Nanobody mutations against an archaeal OB domain-containing protein

The surface this nanobody covers is made of strands and loops, where lysine and arginine side chains lie among aromatic and aliphatic ones. It belongs to an OB domain-containing protein from a Candidatus Pacearchaeota archaeon. All structures and binding effects described here are computed predictions, not measurements.

Target sequence: MPDEIKKRFTAFKLSLGLLSQGTIDFEQERFSRLILNNKEIVRVNIIATVVDKFVNEQGSYASVTIDDGTGNIRVKVFSDNIAMLKDLQLGDTLLVIGLLRHYNNELYILPEIIKQVDPRWLLARKLELQKEYGPSYETAMQKDTMSKASKPPQSSLSASSHTLSSPEPEITEEKIVDFIEPKEKTLREQVLEIIKEYEKEEGIDVDKLIMSLKAPVDNINSTIIELLEEGTIFEPRPGRLRIL

Starting nanobody: QVQLVESGGGPVEAGGSLRLSCAASGRTSRILEMAWFRQAPGKEREFLSVLDVYGPDTSIADSVKGRFTMSRDPAKITVYLQMNGLKPEDTAVYYCAAISDVYGYSPYDEDTVDDWGQGTQVTVSS

Folding the sequences together gives this model.
């Protein structure tokens, strides 16, 4: 393959409680990564609720504090990036993909993508993490709940719809997912191609993407969610998808 | 995307000092780190120093530690390389570099650089 595309670190799906259990690693006297469960984590994919927002008077710094019931962390933006937090309000449920940074004994997220998402994502993420981490995840949740009495968001789980796709992605690291390149094009590849075709229009609407494909809508939605969580695509505004 | 403009190079006598500067323009909001490299005639490009634009952290190559210092202007995306005690072997083209993502484990590999400046010549005479 020709190449020369620089490879980005994967965004790991984590809870904030798991994040706090990691060990900070320094390289050449600078923060390098977080070590958790033998994984080296530099980029994270977090779903959590906004519990605090701060903007300094000069408009050169802003942050939100996000909490997922297992812990909290600040998401910090500087200078021209302050607009990423402009429309966020307390109680919003966010998908945050970004880089871990460390300064003055504080671990924080420098965001690459911030999206307001349906609160149902909090439950879906909790279930995903429970399957992957099992008892250690529950232990972290239990400890964090005892140490903080943060107010629960009122936008809680009132949405009663179930977007949970039935299949459990019980996937091992060496799953033979290296299946078969021989297939002409997977749904994932088809979705990415279409999004790429609309790059000059600054992305494609989700509805238009769904109508452009012949796969079942549930499969398309699951693929879109997977791509968003991996950081392969992003949603510059609700209902619009663009390659990251 | 990002344009980097170096300045401050030129001829200098051995033992002298120079201060290089690099101004970044364009899509600077995605820059994570700024770095200095140099390339002497007939040699590969050599990492010198890197600075985190969101904090005070810097790293500097052993070959120039104690003589070169990297700093930035807190008000804008401009970085400096202060070079003291210059030697003839410091003669090279000095390049400013911008790094806008995390690639692998070594941010000091030139393959992690997203944008390069045009370079500025430093010539140290004996």
């Amino acid at each position: 393959m020709p190449d020369e595309i620089k490879k980005r670190f994967t965004a790991f799906k984590l809870s904030l409680g798991l994040l706090s259990q990691g060990t900070i690693d320094f390289e050449q006297e600078r923060f390098s990564r977080l070590i958790l469960n033998n994984k080296e984590i530099v980029r994270v994919n977090i779903i959590a609720t906004v519990v605090d927002k701060f903007v300094n008077e000069q408009g050169s710094y802003a942050s939100v504090t996000i909490d997922d019931g297992t812990g909290n962390i600040r998401v910090k933006v500087f200078s021209d990036n302050i607009a990423m937090l402009k429309d966020l309000q307390l109680g919003d449920t966010l998908l945050v993909i970004g880089l871990l940074r460390h300064y003055n004994n504080e671990l924080y997220i420098l965001p690459e993508i911030i999206k307001q998402v349906d609160p149902r994502w909090l439950l879906a993420r909790k279930l995903e993490l429970q399957k992957e981490y099992g008892p250690s995840y529950e232990t972290a949740m239990q400890k964090d709940t005892m140490s903080k009495a943060s107010k629960p968001p009122q936008s809680s789980l009132s949405a009663s719809s179930h977007t949970l796709s039935s299949p459990e992605p019980e996937i091992t690291e060496e799953k033979i997912v290296d299946f078969i390149e021989p297939k002409e094009k997977t749904l994932r590849e088809q979705v990415l191609e279409i999004i790429k075709e609309y790059e000059k229009e600054e992305g494609i609407d989700v509805d238009k993407l769904i109508m452009s494909l012949k796969a079942p809508v549930d499969n398309i939605n699951s693929t879109i969610i997977e791509l968003l969580e991996e950081g392969t695509i992003f949603e510059p505004r609700p209902g619009r998808l663009r390659i990251l | 995307q990002v344009q980097l403009v170096e300045s401050g190079g030129g001829p200098v006598e051995a033992g002298g000092s120079l201060r290089l500067s690099c101004a970044a323009s364009g899509r600077t909001s995605r820059i994570l780190e700024m770095a200095w490299f140099r390339q002497a005639p007939g040699k590969e490009r050599e990492f010198l120093s890197v600075l985190d634009v969101y904090g005070p952290d810097t790293s500097i190559a052993d070959s120039v530690k104690g003589r070169f210092t990297m700093s930035r202007d807190p008000a804008k995306i401009t970085v400096y390389l202060q070079m003291n005690g210059l030697k003839p072997e410091d003669t090279a083209v000095y390049y400013c570099a911008a790094i806008s993502d995390v690639y692998g484990y070594s941010p000091y590999d030139e393959d992690t650089v997203d944008d390069w400046g045009q370079g500025t010549q430093v010539t140290v005479s004996s």

Residues are numbered sequentially along each chain, not by an antibody scheme. Every mutation is in the binder. Each variant is built on and compared with the reference, the best design up to that point.

1. Q: What happens when CDR3 receives G104→E and Y108→F? A: Predicted binding is improved, and this variant becomes the reference. Glycine only grazes target F9, whereas E104 packs against it. F108 still rests on target Q28, although without the hydroxyl it gives up tyrosine's hydrogen bond there. The added packing may outweigh that loss, but neither mutation is tested alone.

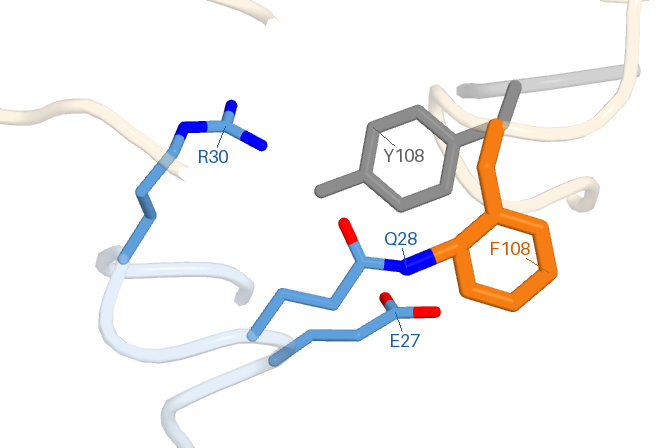
Y108→F beside target E27, Q28 and R30, with the old side chain gray, the new one orange and target residues blue. These views use one predicted model apiece and draw its polar contacts as dashes; the discussion ignores those that don't recur across predictions.

2. Q: How does the binder fare with D52→L in CDR2 and D101→Q in CDR3? A: It is expected to be a much weaker binder, and the reference stays. In the reference, D52 forms a salt bridge with target R101, and D101 pairs with target R8 and R43. The variant cannot be placed reliably, so its contacts are unknown. Losing charge pairing is a likely cause, though the mutations cannot be judged separately.

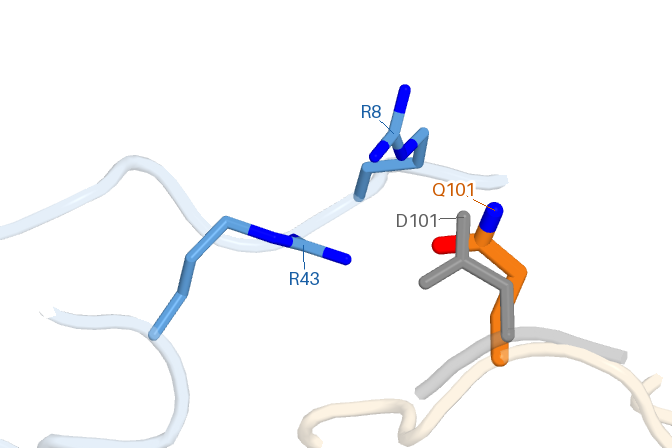
D101→Q near target R8 and R43, with the variant laid onto the earlier pose.

3. Q: What does G55→V do in CDR2? A: Predicted binding is greatly improved, and V55 is carried forward. Glycine hardly reaches target Y103, while valine packs against both that ring and target F78, probably filling a hydrophobic gap. Elsewhere, binder E33 gains a salt bridge with target R101, and binder D57 gains a salt bridge and a backbone hydrogen bond with target R30.

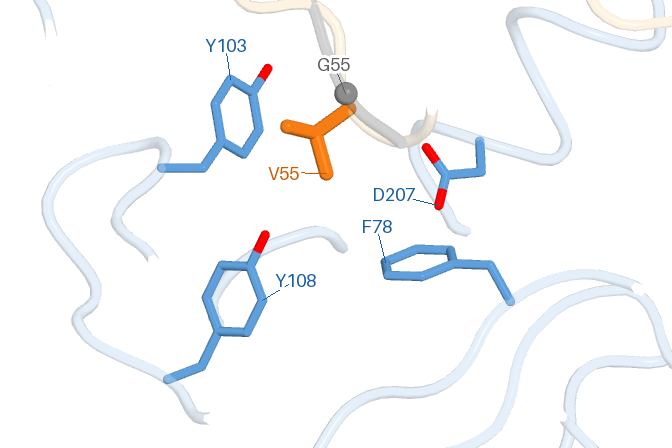
G55→V with target F78, Y103 and Y108, the old binder laid onto the new pose.

4. Q: What is the effect of E33→D in CDR1? A: The mutation is predicted to be helpful and joins the reference. Like glutamate, aspartate forms salt bridges with target R30 and R101. Binder L32 gains a backbone hydrogen bond to R101, while binder D57 loses its own to R30. The shorter acid may seat CDR1 better, but this exchange of contacts does not clearly explain the gain.

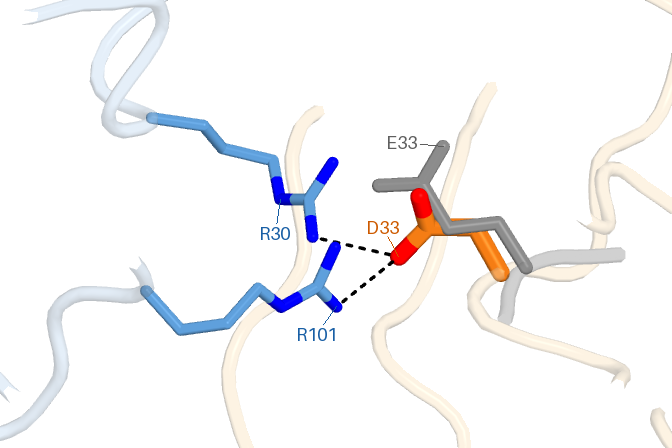
E33→D with target R30 and R101.

5. Q: What follows from S106→R and P107→I in CDR3? A: This variant is expected to be a stronger binder and takes over as the reference. Serine has no lasting contact, whereas R106 forms a salt bridge with target E27. Proline packs only on E27; I107 also reaches target R30 and S32 and makes a backbone hydrogen bond to E27, plausibly using the amide hydrogen that proline lacks. The pose shifts, binder Y105 gains a backbone hydrogen bond to target R33, and binder F108 packs on R30. The gain belongs to the pair.

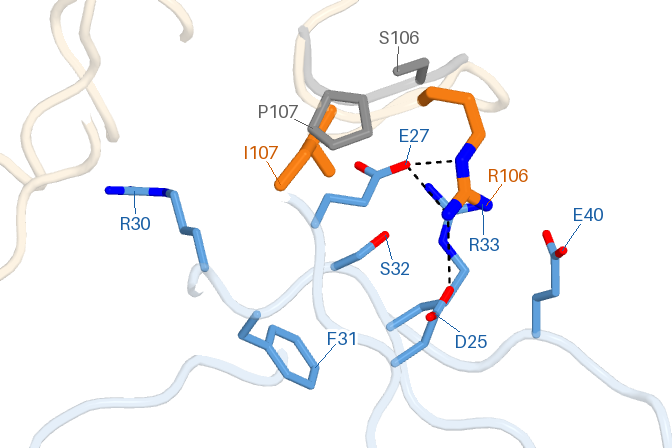
S106→R and P107→I near target E27, R30, S32 and R33, the old binder laid onto the new pose.

6. Q: How do Y103→W and F108→L in CDR3 affect the design? A: Predicted binding is sharply reduced, so neither is kept. Tryptophan packs on target K6, K7 and R8, as tyrosine does. Leucine holds only target Q28, where phenylalanine also covers E27 and R30. Binder I107 loses its hold on E27, and binder Y105 its backbone bond to target R33. The smaller leucine may leave the loop unsupported, though tryptophan could contribute too.

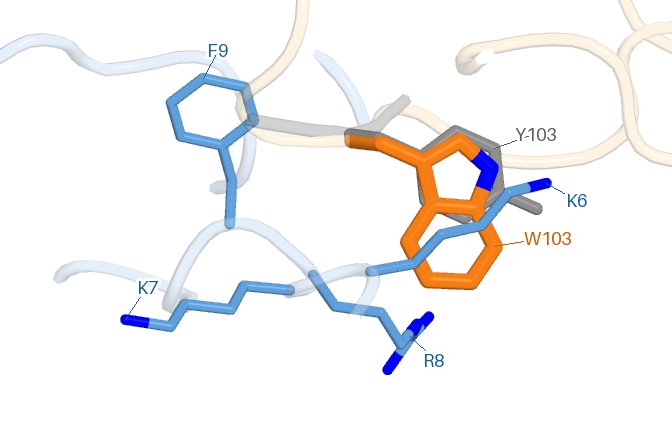
Y103→W with target K6, K7, R8 and F9.

7. Q: What comes of L32→W in CDR1? A: It is predicted to be very harmful and is dropped. Leucine packs on target L99 and makes a backbone hydrogen bond to target R101. Tryptophan keeps L99 and reaches target L110 and E112, but loses that bond, while binder S29 gains one to target N81. The bulky ring may push CDR1 out of place, so wider contact need not mean better fit.

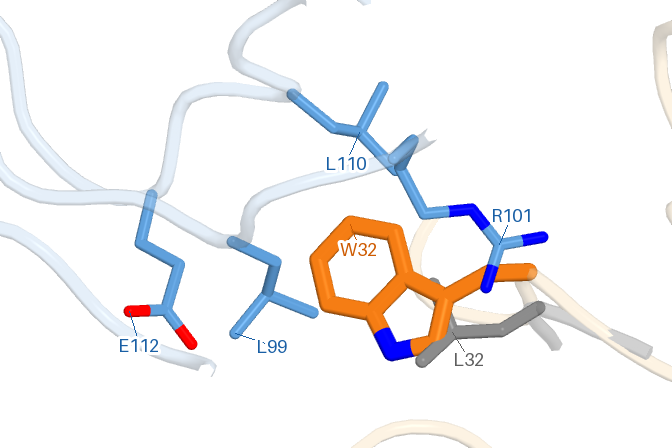
L32→W with target L99, R101, L110 and E112.

8. Q: What does Y103→H do in CDR3? A: Predicted binding is reduced, and the reference keeps tyrosine. Of target K6, K7 and R8, histidine packs only on K6, though it hydrogen-bonds to the K7 backbone. Binder Y105 gains contacts, but binder D101 stops packing on R8, and binder E104 loses its packing and backbone pairing with K7. The smaller ring seems to support this stretch less well.

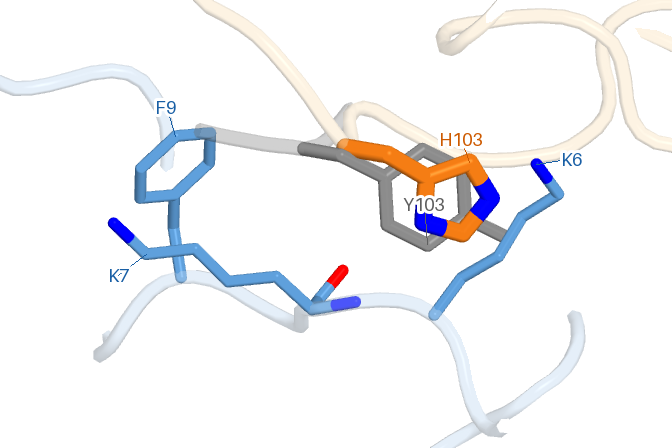
Y103→H with target K6, K7 and F9, the old binder laid onto the new pose.

9. Q: How does L32→V in CDR1 combine with F108→L in CDR3? A: A much weaker binder is expected, and the reference stands. Valine packs on target L110 instead of L99 and lacks the backbone bond to target R101. L108 touches target E27 and Q28 but no longer R30. Binder Y105 and I107 lose the same contacts as in variant 6, which suggests that F108 steadies its neighbours, although F108→L is never isolated.

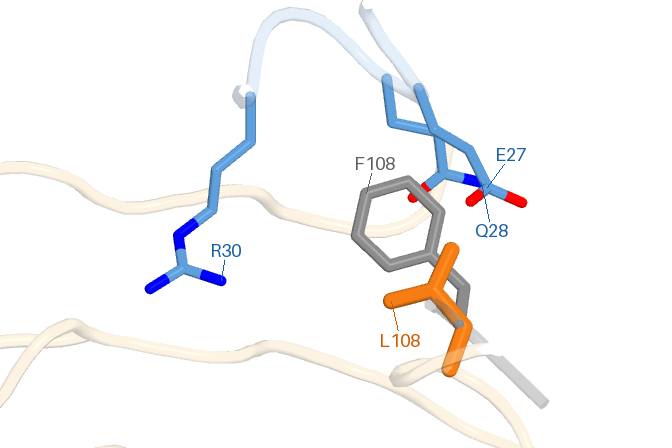
F108→L with target E27, Q28 and R30.

10. Q: What is the result of I107→R in CDR3? A: The mutation is predicted to be harmful and is not retained. Isoleucine's packing on target E27, R30 and S32 disappears, along with its backbone bond to E27, and the new positive charge sits near R30. Binder R106 loses its salt bridge, and binder Y105 its bond to target R33. Repulsion and lost packing probably unsettle the loop together.

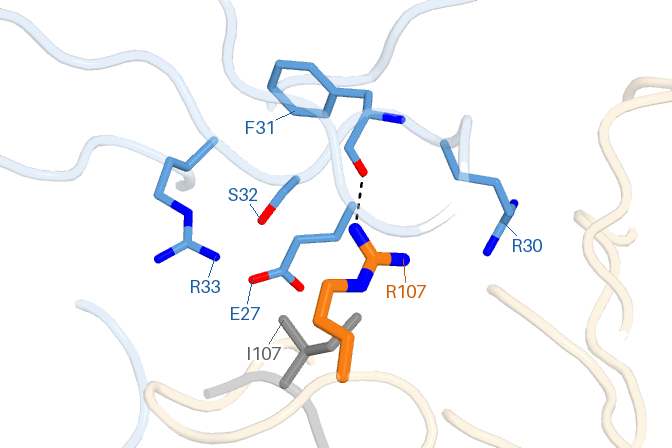
I107→R with target E27, R30, S32 and R33.

11. Q: What happens with D57→E in CDR2 and V113→L in CDR3? A: Predicted binding is greatly reduced, and both are discarded. In the reference, D57 has regained its backbone bond to target R30. Glutamate keeps this and packs on target Y103, but forfeits the salt bridge with R30. L113 loses valine's backbone bond to target K6 and finds no stable replacement. Each side chain grows by just one carbon, and either could be responsible.

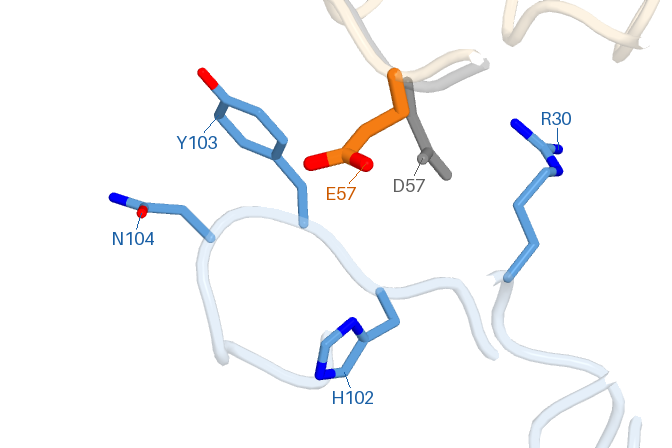
D57→E with target R30, H102, Y103 and N104.

12. Q: How does Y103→R in CDR3 compare with the reference? A: It is predicted to be strongly harmful, so tyrosine remains. Packing along target K6, K7 and R8 gives way to a positive charge close to R8. Binder E104 stops packing on target K7 and F9, and binder Y105 loses its bond to target R33. This basic stretch likely repels arginine while accommodating a neutral ring.

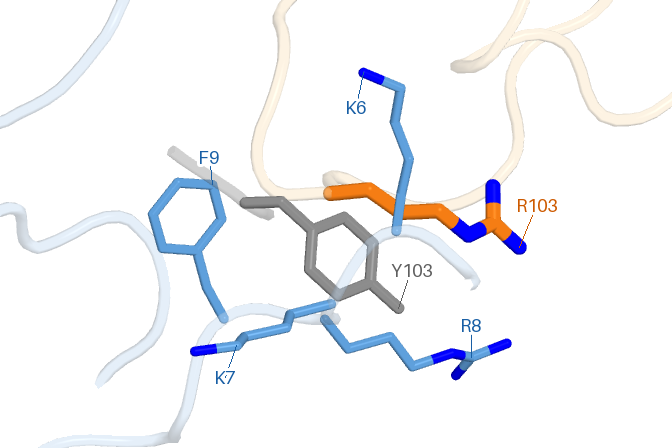
Y103→R with target K6, K7, R8 and F9.

13. Q: What does V55→Y do in CDR2? A: The variant is expected to be a weaker binder, and valine stays. V55 packs on target F78, Y103 and I176. Tyrosine keeps F78 and Y103, adds target Y108 and hydrogen-bonds to target K76, but loses I176 as the pose shifts. Taken with variant 3, this suggests a space that glycine underfills and tyrosine overfills.

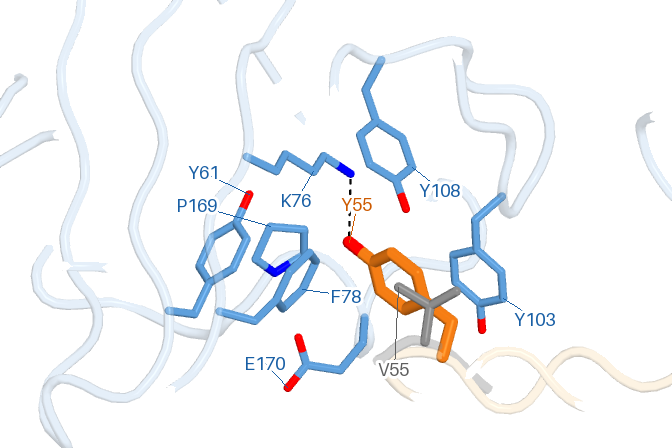
V55→Y with target K76, F78, Y103 and Y108.

14. Q: What is the effect of Y103→N and E104→D in CDR3? A: Predicted binding is much reduced, and the reference is left as it is. Asparagine retains target K6 but not K7 or R8. D104 keeps target F9 but loses glutamate's packing and backbone pairing with K7. The pose shifts, binder D101 stops packing on R8, and binder V102 leaves target F9 and V42. The shorter side chains may not span this surface, though their separate effects are unknown.

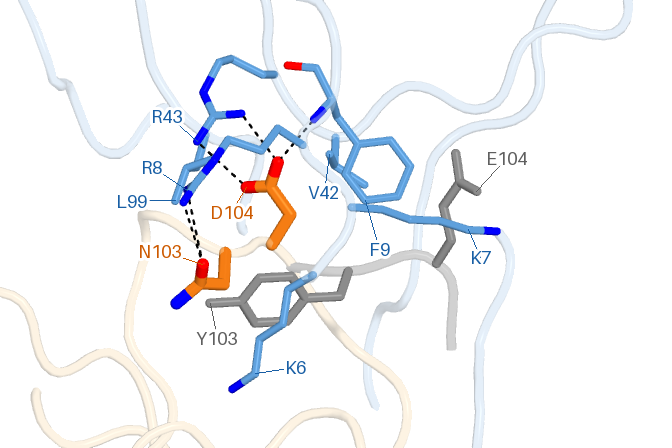
Y103→N and E104→D near target K6, K7, R8, F9 and V42, the old binder laid onto the new pose.

The best design overall is variant 5, which carries E33→D, G55→V, G104→E, S106→R, P107→I and Y108→F. Its interface is modelled with confidence, and its predicted binding is greatly improved over the start.

Final nanobody: QVQLVESGGGPVEAGGSLRLSCAASGRTSRILDMAWFRQAPGKEREFLSVLDVYVPDTSIADSVKGRFTMSRDPAKITVYLQMNGLKPEDTAVYYCAAISDVYEYRIFDEDTVDDWGQGTQVTVSS

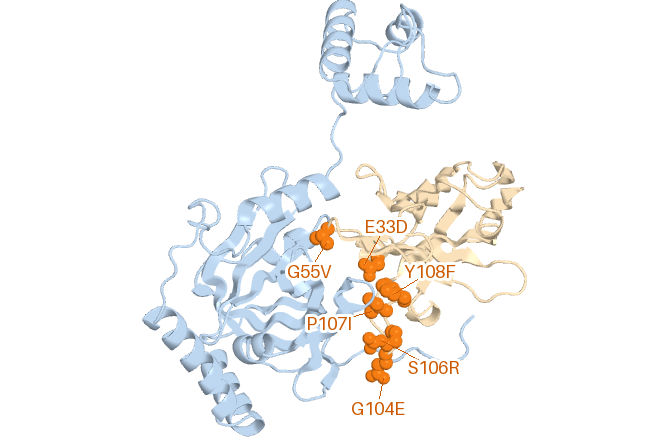
The final complex, with the target pale blue, the binder pale orange and side chains that differ from the start as orange spheres.

What does this target want from a binder? The predictions favor acids facing its arginines: binder D33, D52 and D57 at target R30 and R101, and binder D101 at target R8 and R43. A positive charge fits at binder position 106, opposite target E27.

They also favor hydrophobic side chains of matched size. Leucine suits binder position 32, against target L99, and valine suits position 55, against target F78, Y103 and I176. In CDR3, the preferred arrangement lays binder Y103 and E104 along target K6 to F9, and binder I107 and F108 over the target's E27 and R30 region, with backbone hydrogen bonds securing the loop.

The predictions argue against arginine at binder positions 103 and 107, histidine at 103, and large rings at 32 and 55. On the less direct evidence of paired mutations, they also discourage neutralizing D52 and D101, shrinking F108, and lengthening D57 and V113.